# A nanobody against an ADF-H domain

The surface this nanobody covers on its target, an ADF-H domain-containing protein from Bilateria, is one face of a helix, together with the nearby N-terminal loop and a short stretch where another loop meets a strand.

Target sequence: MSGNVNICEITDEVKQLLKDFRFRKVKDTAALILKVDREKQQIILDEQLDDTSIESLQENLPSHQPRFVVLSYKQEHKDGRISYPLCFIFLTPQDSHPELQLMYAGSKLALQKEADLSRAYEIRELDDFTEEWLLGKLGN

Starting nanobody: QVQLQESGGGLVQAGGSLRLSCAASGNEKYLKLIGWYRQAPGKEREFVAAILVNGMTLYADSVKGRFTISRDNAKNTVYLQMNSLKPEDTAVYYCASHSGKYWGQGTQVTVSS

Co-folded model of the target and the binder:
Amino acid sequence: MSGNVNICEITDEVKQLLKDFRFRKVKDTAALILKVDREKQQIILDEQLDDTSIESLQENLPSHQPRFVVLSYKQEHKDGRISYPLCFIFLTPQDSHPELQLMYAGSKLALQKEADLSRAYEIRELDDFTEEWLLGKLGN
Amino acid sequence: QVQLQESGGGLVQAGGSLRLSCAASGNEKYLKLIGWYRQAPGKEREFVAAILVNGMTLYADSVKGRFTISRDNAKNTVYLQMNSLKPEDTAVYYCASHSGKYWGQGTQVTVSS
Repeated sequence: MSGNVNICEITDEVKQLLKDFRFRKVKDTAALILKVDREKQQIILDEQLDDTSIESLQENLPSHQPRFVVLSYKQEHKDGRISYPLCFIFLTPQDSHPELQLMYAGSKLALQKEADLSRAYEIRELDDFTEEWLLGKLGN
Repeated sequence: QVQLQESGGGLVQAGGSLRLSCAASGNEKYLKLIGWYRQAPGKEREFVAAILVNGMTLYADSVKGRFTISRDNAKNTVYLQMNSLKPEDTAVYYCASHSGKYWGQGTQVTVSS
């Protein structure tokens, strides 16, 4: 499985953004929204959000197209601790174009490996992408 | 540049089977994703199934469990095994690559009751 033919190239820009994001020291909620460019068969940046919220992030995501989201979530725990879990989120709405769904699905493992993130979640409808949902995934 | 040629269509009774082939040639970059589509008279072309070069597949709900897409990367050929055929499967079947940029000429499938 490792080393299989890549369906979409991860551009050098995206590789650098992922590296910078993983080692980011800013204490906020932030996200990279990544998309497939069908014609070039590349994973490219759609939008970078700093100092944002899950609600605002949801508003920046399409209802009928897939996206990958790399998220640093500012999590305030009941005991007063604050952490910044890194999450890889695959939004794949069921009514998206079938070819696009397959291109994203086929690119997921390579991109997750490049992002070096172990918290990976999949969402089938944008409306399910809420802070409550995320907190449930993080095990609070 | 990509060339796609379908074969294997024909007339079959309901409940029967057919196997379609899509022989592909040209720039392998554009052959990583190959799909089958179909168009019945007076209807819009619709997605049937697709397969990536790594074997990952996707099916339309209307064909899940009845159709199987596969590929032979050494021959650059994609197959659609169609089982339990119904009259509503009657259509011209097209293979396509690169999200519909390249299309074959189509092969007719007719399912009689």

Every structure here is predicted, and every verdict on binding comes from scoring those models rather than from measurement. Numbering runs sequentially along each chain, without an antibody scheme. Each candidate mutates the nanobody and is compared with the incumbent, the best design so far.

## Along the helix

Q: Thr57 in CDR2 only grazes target Leu102. What does T57N do?

A: The candidate outperforms the start in silico and becomes the incumbent. Asn57 grazes the same leucine, while binder His98 loses its packing on target Gln41 and its hydrogen bond to the target Glu39 backbone. These contacts do not explain the gain.

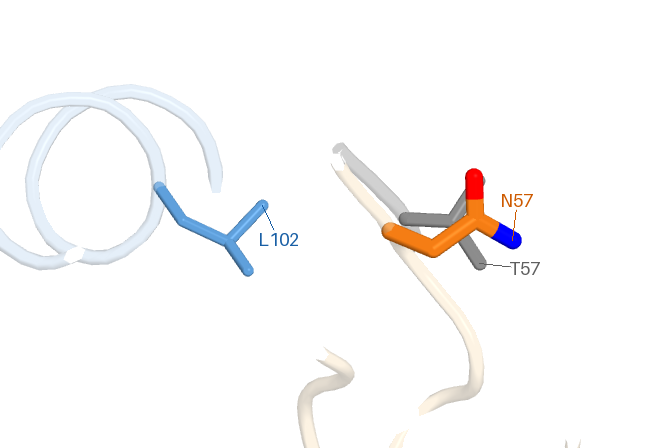
T57N beside target Leu102, with the old side chain gray, the new one orange and target residues blue. Here and below, any dashes link polar atoms that lie close in one sampled model; some don't hold up in repeat predictions, and the text doesn't count them.

Q: Leu33 in CDR1 rests against target Glu99, Leu102 and Met103. How does L33R fare?

A: Predicted binding is greatly reduced, and the complex cannot be modelled with confidence. Although arginine might pair with the glutamate, its long, charged side chain probably suits the adjoining hydrophobic surface poorly.

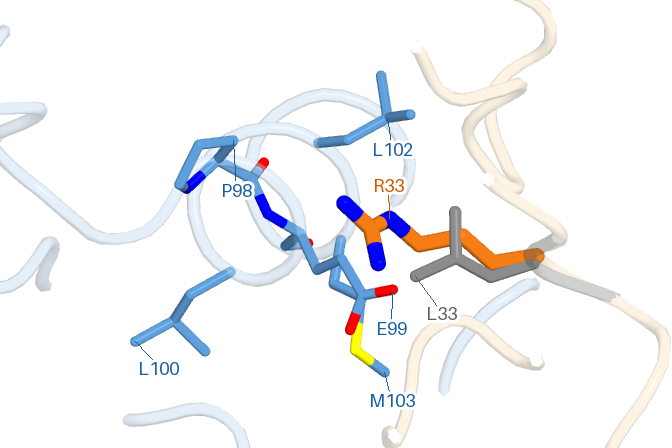
L33R overlaid on the incumbent's pose, near target Glu99, Leu102 and Met103.

Q: Leu58 in CDR2 lies against target Pro98 and Leu102. What follows from L58P?

A: This candidate is expected to be a far weaker binder, with no dependable pose. Proline lacks a backbone NH and restricts the chain, so it may distort this part of the nanobody.

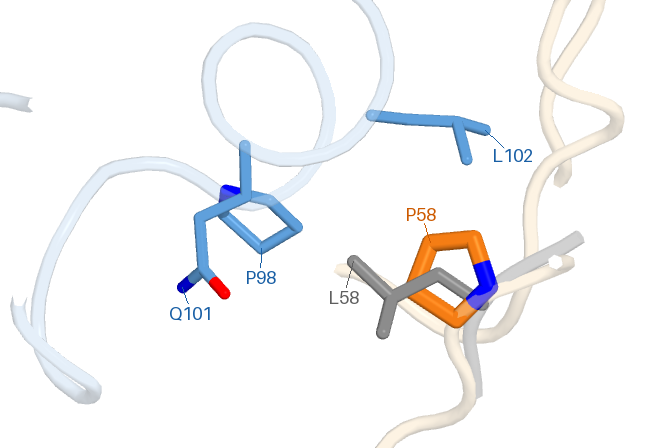
L58P overlaid on the incumbent's pose, near target Pro98, Gln101 and Leu102.

## CDR1 beside the strand

Q: Binder Lys29 hydrogen-bonds through its backbone to target Gln41. What comes of K29H?

A: Predicted binding is essentially unchanged, so the incumbent stays. His29 keeps the bond and also leans on Gln41, while binder His98 gains contacts with target Glu39 and Gln41. The additions bring no evident benefit.

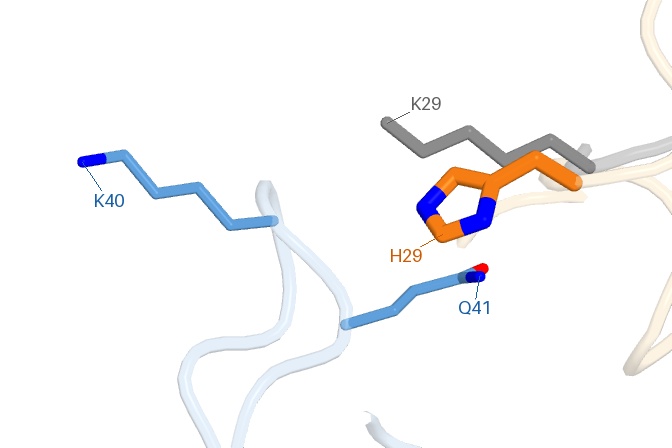
K29H beside target Lys40 and Gln41.

Q: And K29L, which puts a hydrophobic side chain at that same position?

A: It too performs about level with the incumbent in silico and is set aside. The bond to target Gln41 persists, suggesting that the backbone does the work here, whichever of these side chains it carries.

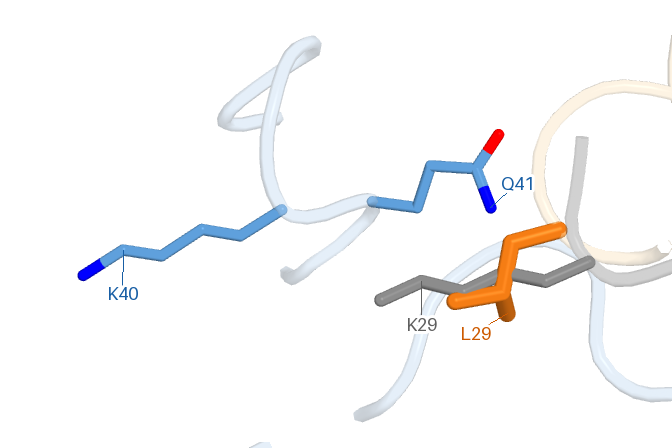
K29L beside target Lys40 and Gln41.

## CDR2 and its neighboring loops

Q: Binder Leu52 nestles against target Ile7 and Leu102, Ile51 brushes that leucine, and Val53 brushes target Val5 and Ile7. What about I51N+L52Q+V53G?

A: The candidate underperforms badly in silico and yields no reliable pose. Removing so much hydrophobic character plausibly costs packing, although the blame cannot be assigned to any single mutation.

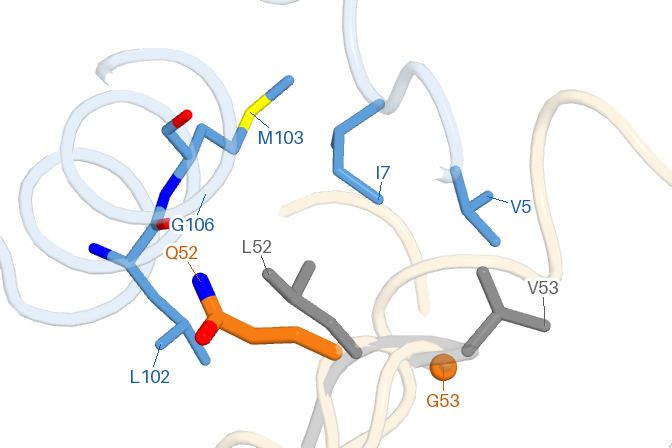
L52Q and V53G overlaid on the incumbent's pose, near target Val5, Ile7 and Leu102.

Q: Gly100 in CDR3 has no lasting contact with the target. What does G100H change?

A: Predicted binding stays about the same, and the mutation is not kept. His100 packs against target Glu99 and hydrogen-bonds to it, but that may merely repay the cost of displacing water.

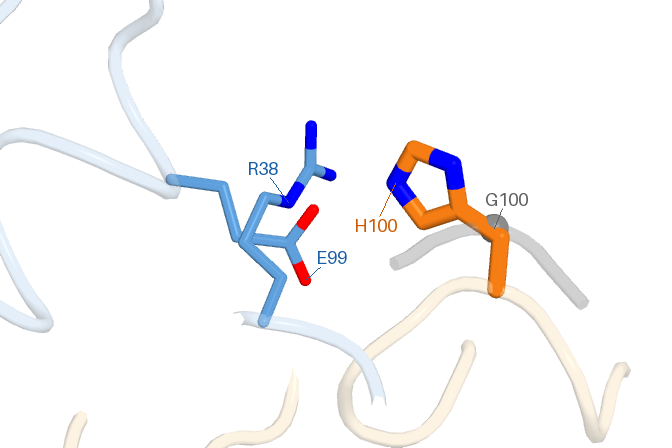
G100H beside target Arg38 and Glu99.

Q: Binder Ile51 makes only glancing contact with target Leu102. How does I51L fare?

A: A much weaker binder is expected, and its placement is uncertain. So faint a contact cannot explain this. Isoleucine's branched shape may support CDR2 from within, which could also bear on the earlier candidate containing I51N.

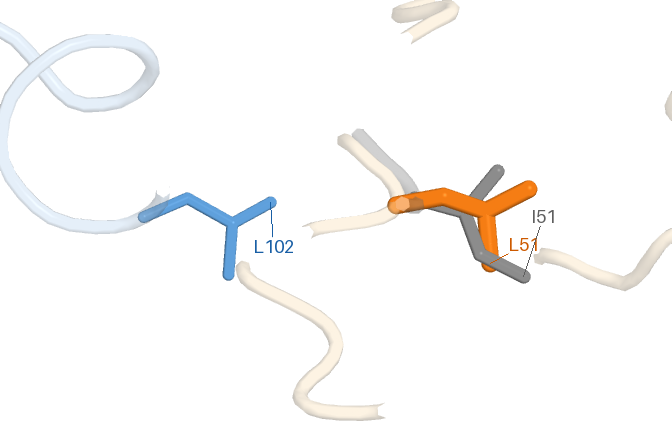
I51L overlaid on the incumbent's pose, near target Leu102.

Q: Binder Leu33 and Leu58 both lie on the helix, sharing target Leu102, while Val53 skims the N-terminal loop. What happens with L33F+V53N+L58F?

A: Predicted binding is sharply reduced, and no trustworthy pose emerges. The aromatic rings may crowd the helix, but none of these mutations is tested alone.

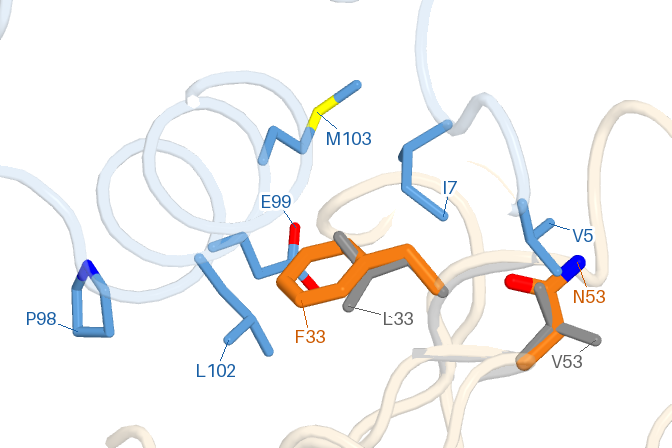
L33F and V53N overlaid on the incumbent's pose, near target Val5, Ile7, Leu102 and Met103.

Q: Binder Met56 reaches across target Leu102, Ala105 and Gly106. What is the effect of M56F?

A: The candidate underperforms in silico and is dropped. Phe56 still covers Ala105 and Gly106 but loses Leu102. A rigid ring probably follows this shallow surface less well than flexible methionine.

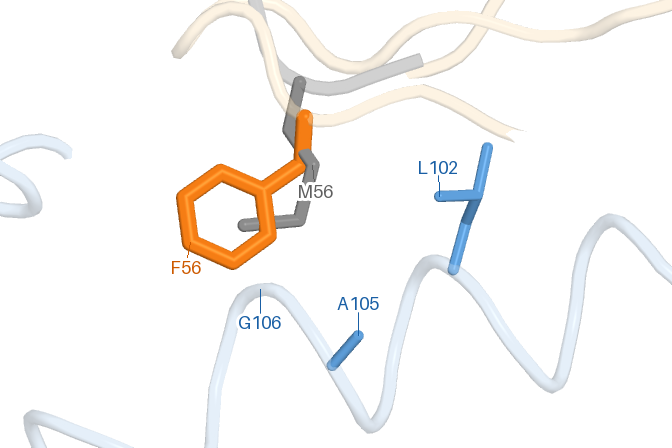
M56F beside target Leu102, Ala105 and Gly106.

Q: Binder Asn57 grazes target Leu102, Leu58 sits on target Pro98 and Leu102, and Ser99 hydrogen-bonds to target Arg38. How does N57T+L58E+S99L compare?

A: Predicted binding hardly moves, and the incumbent stands. Thr57 still grazes Leu102, and Glu58 keeps that leucine but loses Pro98. Leu99 packs against target Arg38, Glu99 and Met103, with a backbone hydrogen bond to the glutamate. Binder His98 also gains bonds to target Arg38 and Gln41. Gains in CDR3 may offset losses in CDR2.

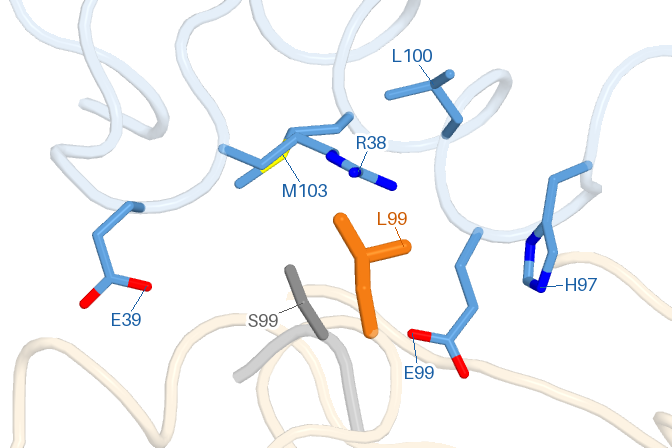
S99L beside target Arg38, Glu99 and Met103.

Q: Binder Ala50 lies just within reach of target Leu102. What does A50K do?

A: It underperforms heavily in silico, leaving the pose in doubt. There is probably too little room for a long side chain, and no good way to accommodate its charge.

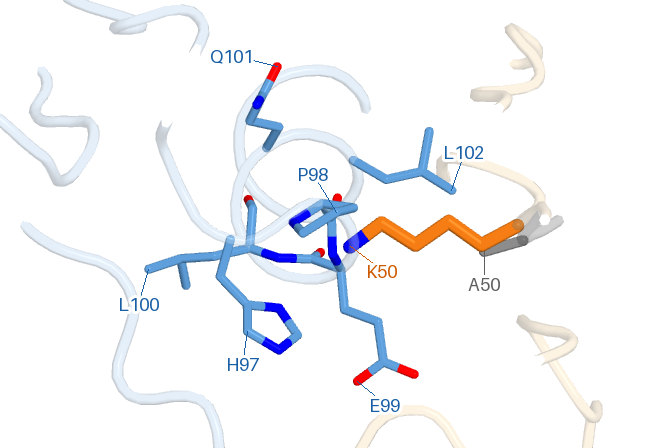
A50K overlaid on the incumbent's pose, near target Pro98, Glu99 and Leu102.

## CDR3 and the helix edge

Q: Binder Leu58 contacts target Pro98 and Leu102, His98 rests on target Glu39, and Ser99 bonds to target Arg38. What results from L58Q+H98A+S99F?

A: Predicted binding is improved, and all three mutations pass into the new incumbent. Gln58 retains leucine's contacts and adds a hydrogen bond to target Gln101. Phe99 spreads over target Arg38, Glu99, Leu100 and Met103. Ala98 makes no persistent contact, and binder Met56 slips off Leu102. The ring's broad packing is a plausible contributor, but the credit cannot be divided.

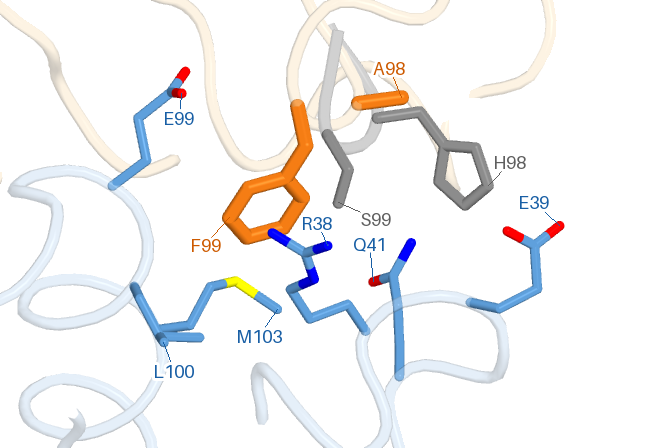
S99F and H98A near target Arg38, Glu39, Glu99 and Met103.

Q: Binder Gln58 touches target Pro98 and Leu102 and bonds to target Gln101. What about Q58E?

A: The candidate roughly matches the incumbent in silico, so glutamine stays. Glu58 holds on to Leu102 alone, suggesting that the Pro98 contact and the Gln101 bond are dispensable here.

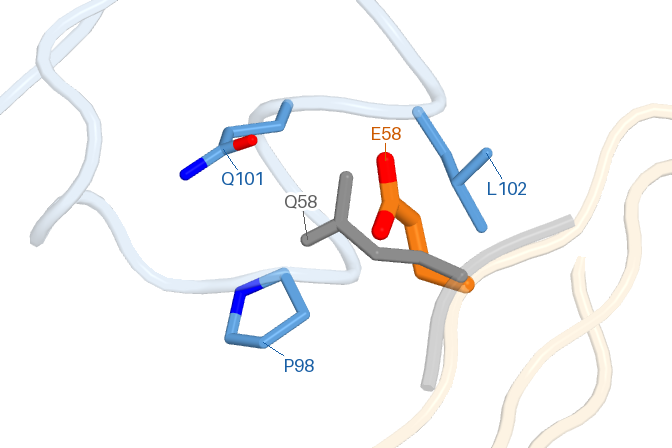
Q58E beside target Pro98, Gln101 and Leu102.

Q: Lys101 in CDR3 just brushes target Glu39. How does the charge reversal K101E fare?

A: It is expected to be a stronger binder and becomes the incumbent. Glu101 itself has no stable target contact. However, binder Ala98 gains a backbone hydrogen bond to target Arg38 and packs on target Glu99, while Phe99 trades that glutamate and target Leu100 for target Ile7. The benefit may be indirect, through a resettling of CDR3.

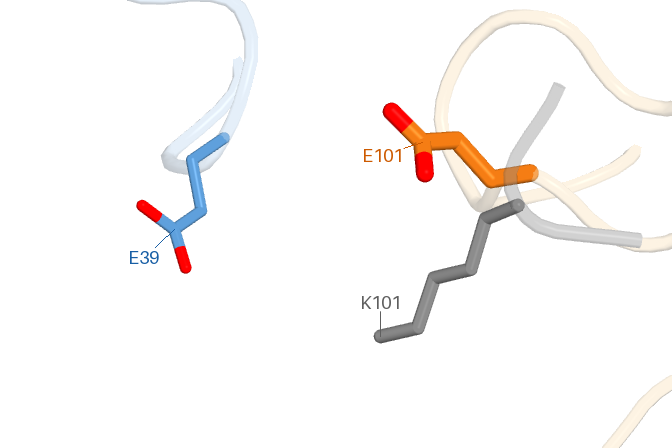
K101E near target Glu39.

## The interface as a whole

That incumbent, T57N+L58Q+H98A+S99F+K101E, is the best design overall. It far outperforms the start in silico, and its interface is modelled with confidence.

Final nanobody: QVQLQESGGGLVQAGGSLRLSCAASGNEKYLKLIGWYRQAPGKEREFVAAILVNGMNQYADSVKGRFTISRDNAKNTVYLQMNSLKPEDTAVYYCASAFGEYWGQGTQVTVSS

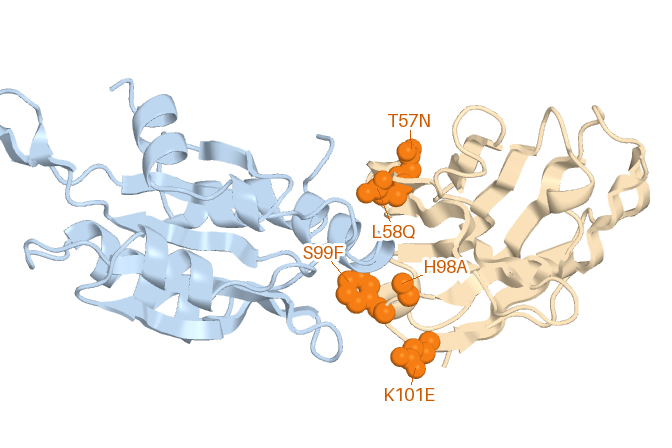
The final complex, with the target pale blue, the binder pale orange and side chains that differ from the start shown as orange spheres.

The predictions favor hydrophobic cover for target Leu102, Met103 and Ile7, supplied by binder Leu33, Leu52 and Phe99. That ring also reaches target Cys8, Arg38 and Gln41, though its benefit is never isolated. Flexible Met56 is preferred to phenylalanine over target Ala105 and Gly106. In the framework, Phe47 covers target Pro98 and Tyr37 hydrogen-bonds to target Glu99, while Lys32 in CDR1 bonds to the N-terminal loop's backbone and to target Gln41. None of those three is varied.

Around this core, binder position 29 accepts lysine, histidine or leucine, and position 58 tolerates polar side chains that still reach target Leu102. Asn57 and Glu101 are favored despite making little or no direct contact. The models argue against long, positively charged side chains at binder positions 33 and 50, proline at 58, and even the conservative replacement of Ile51 with leucine.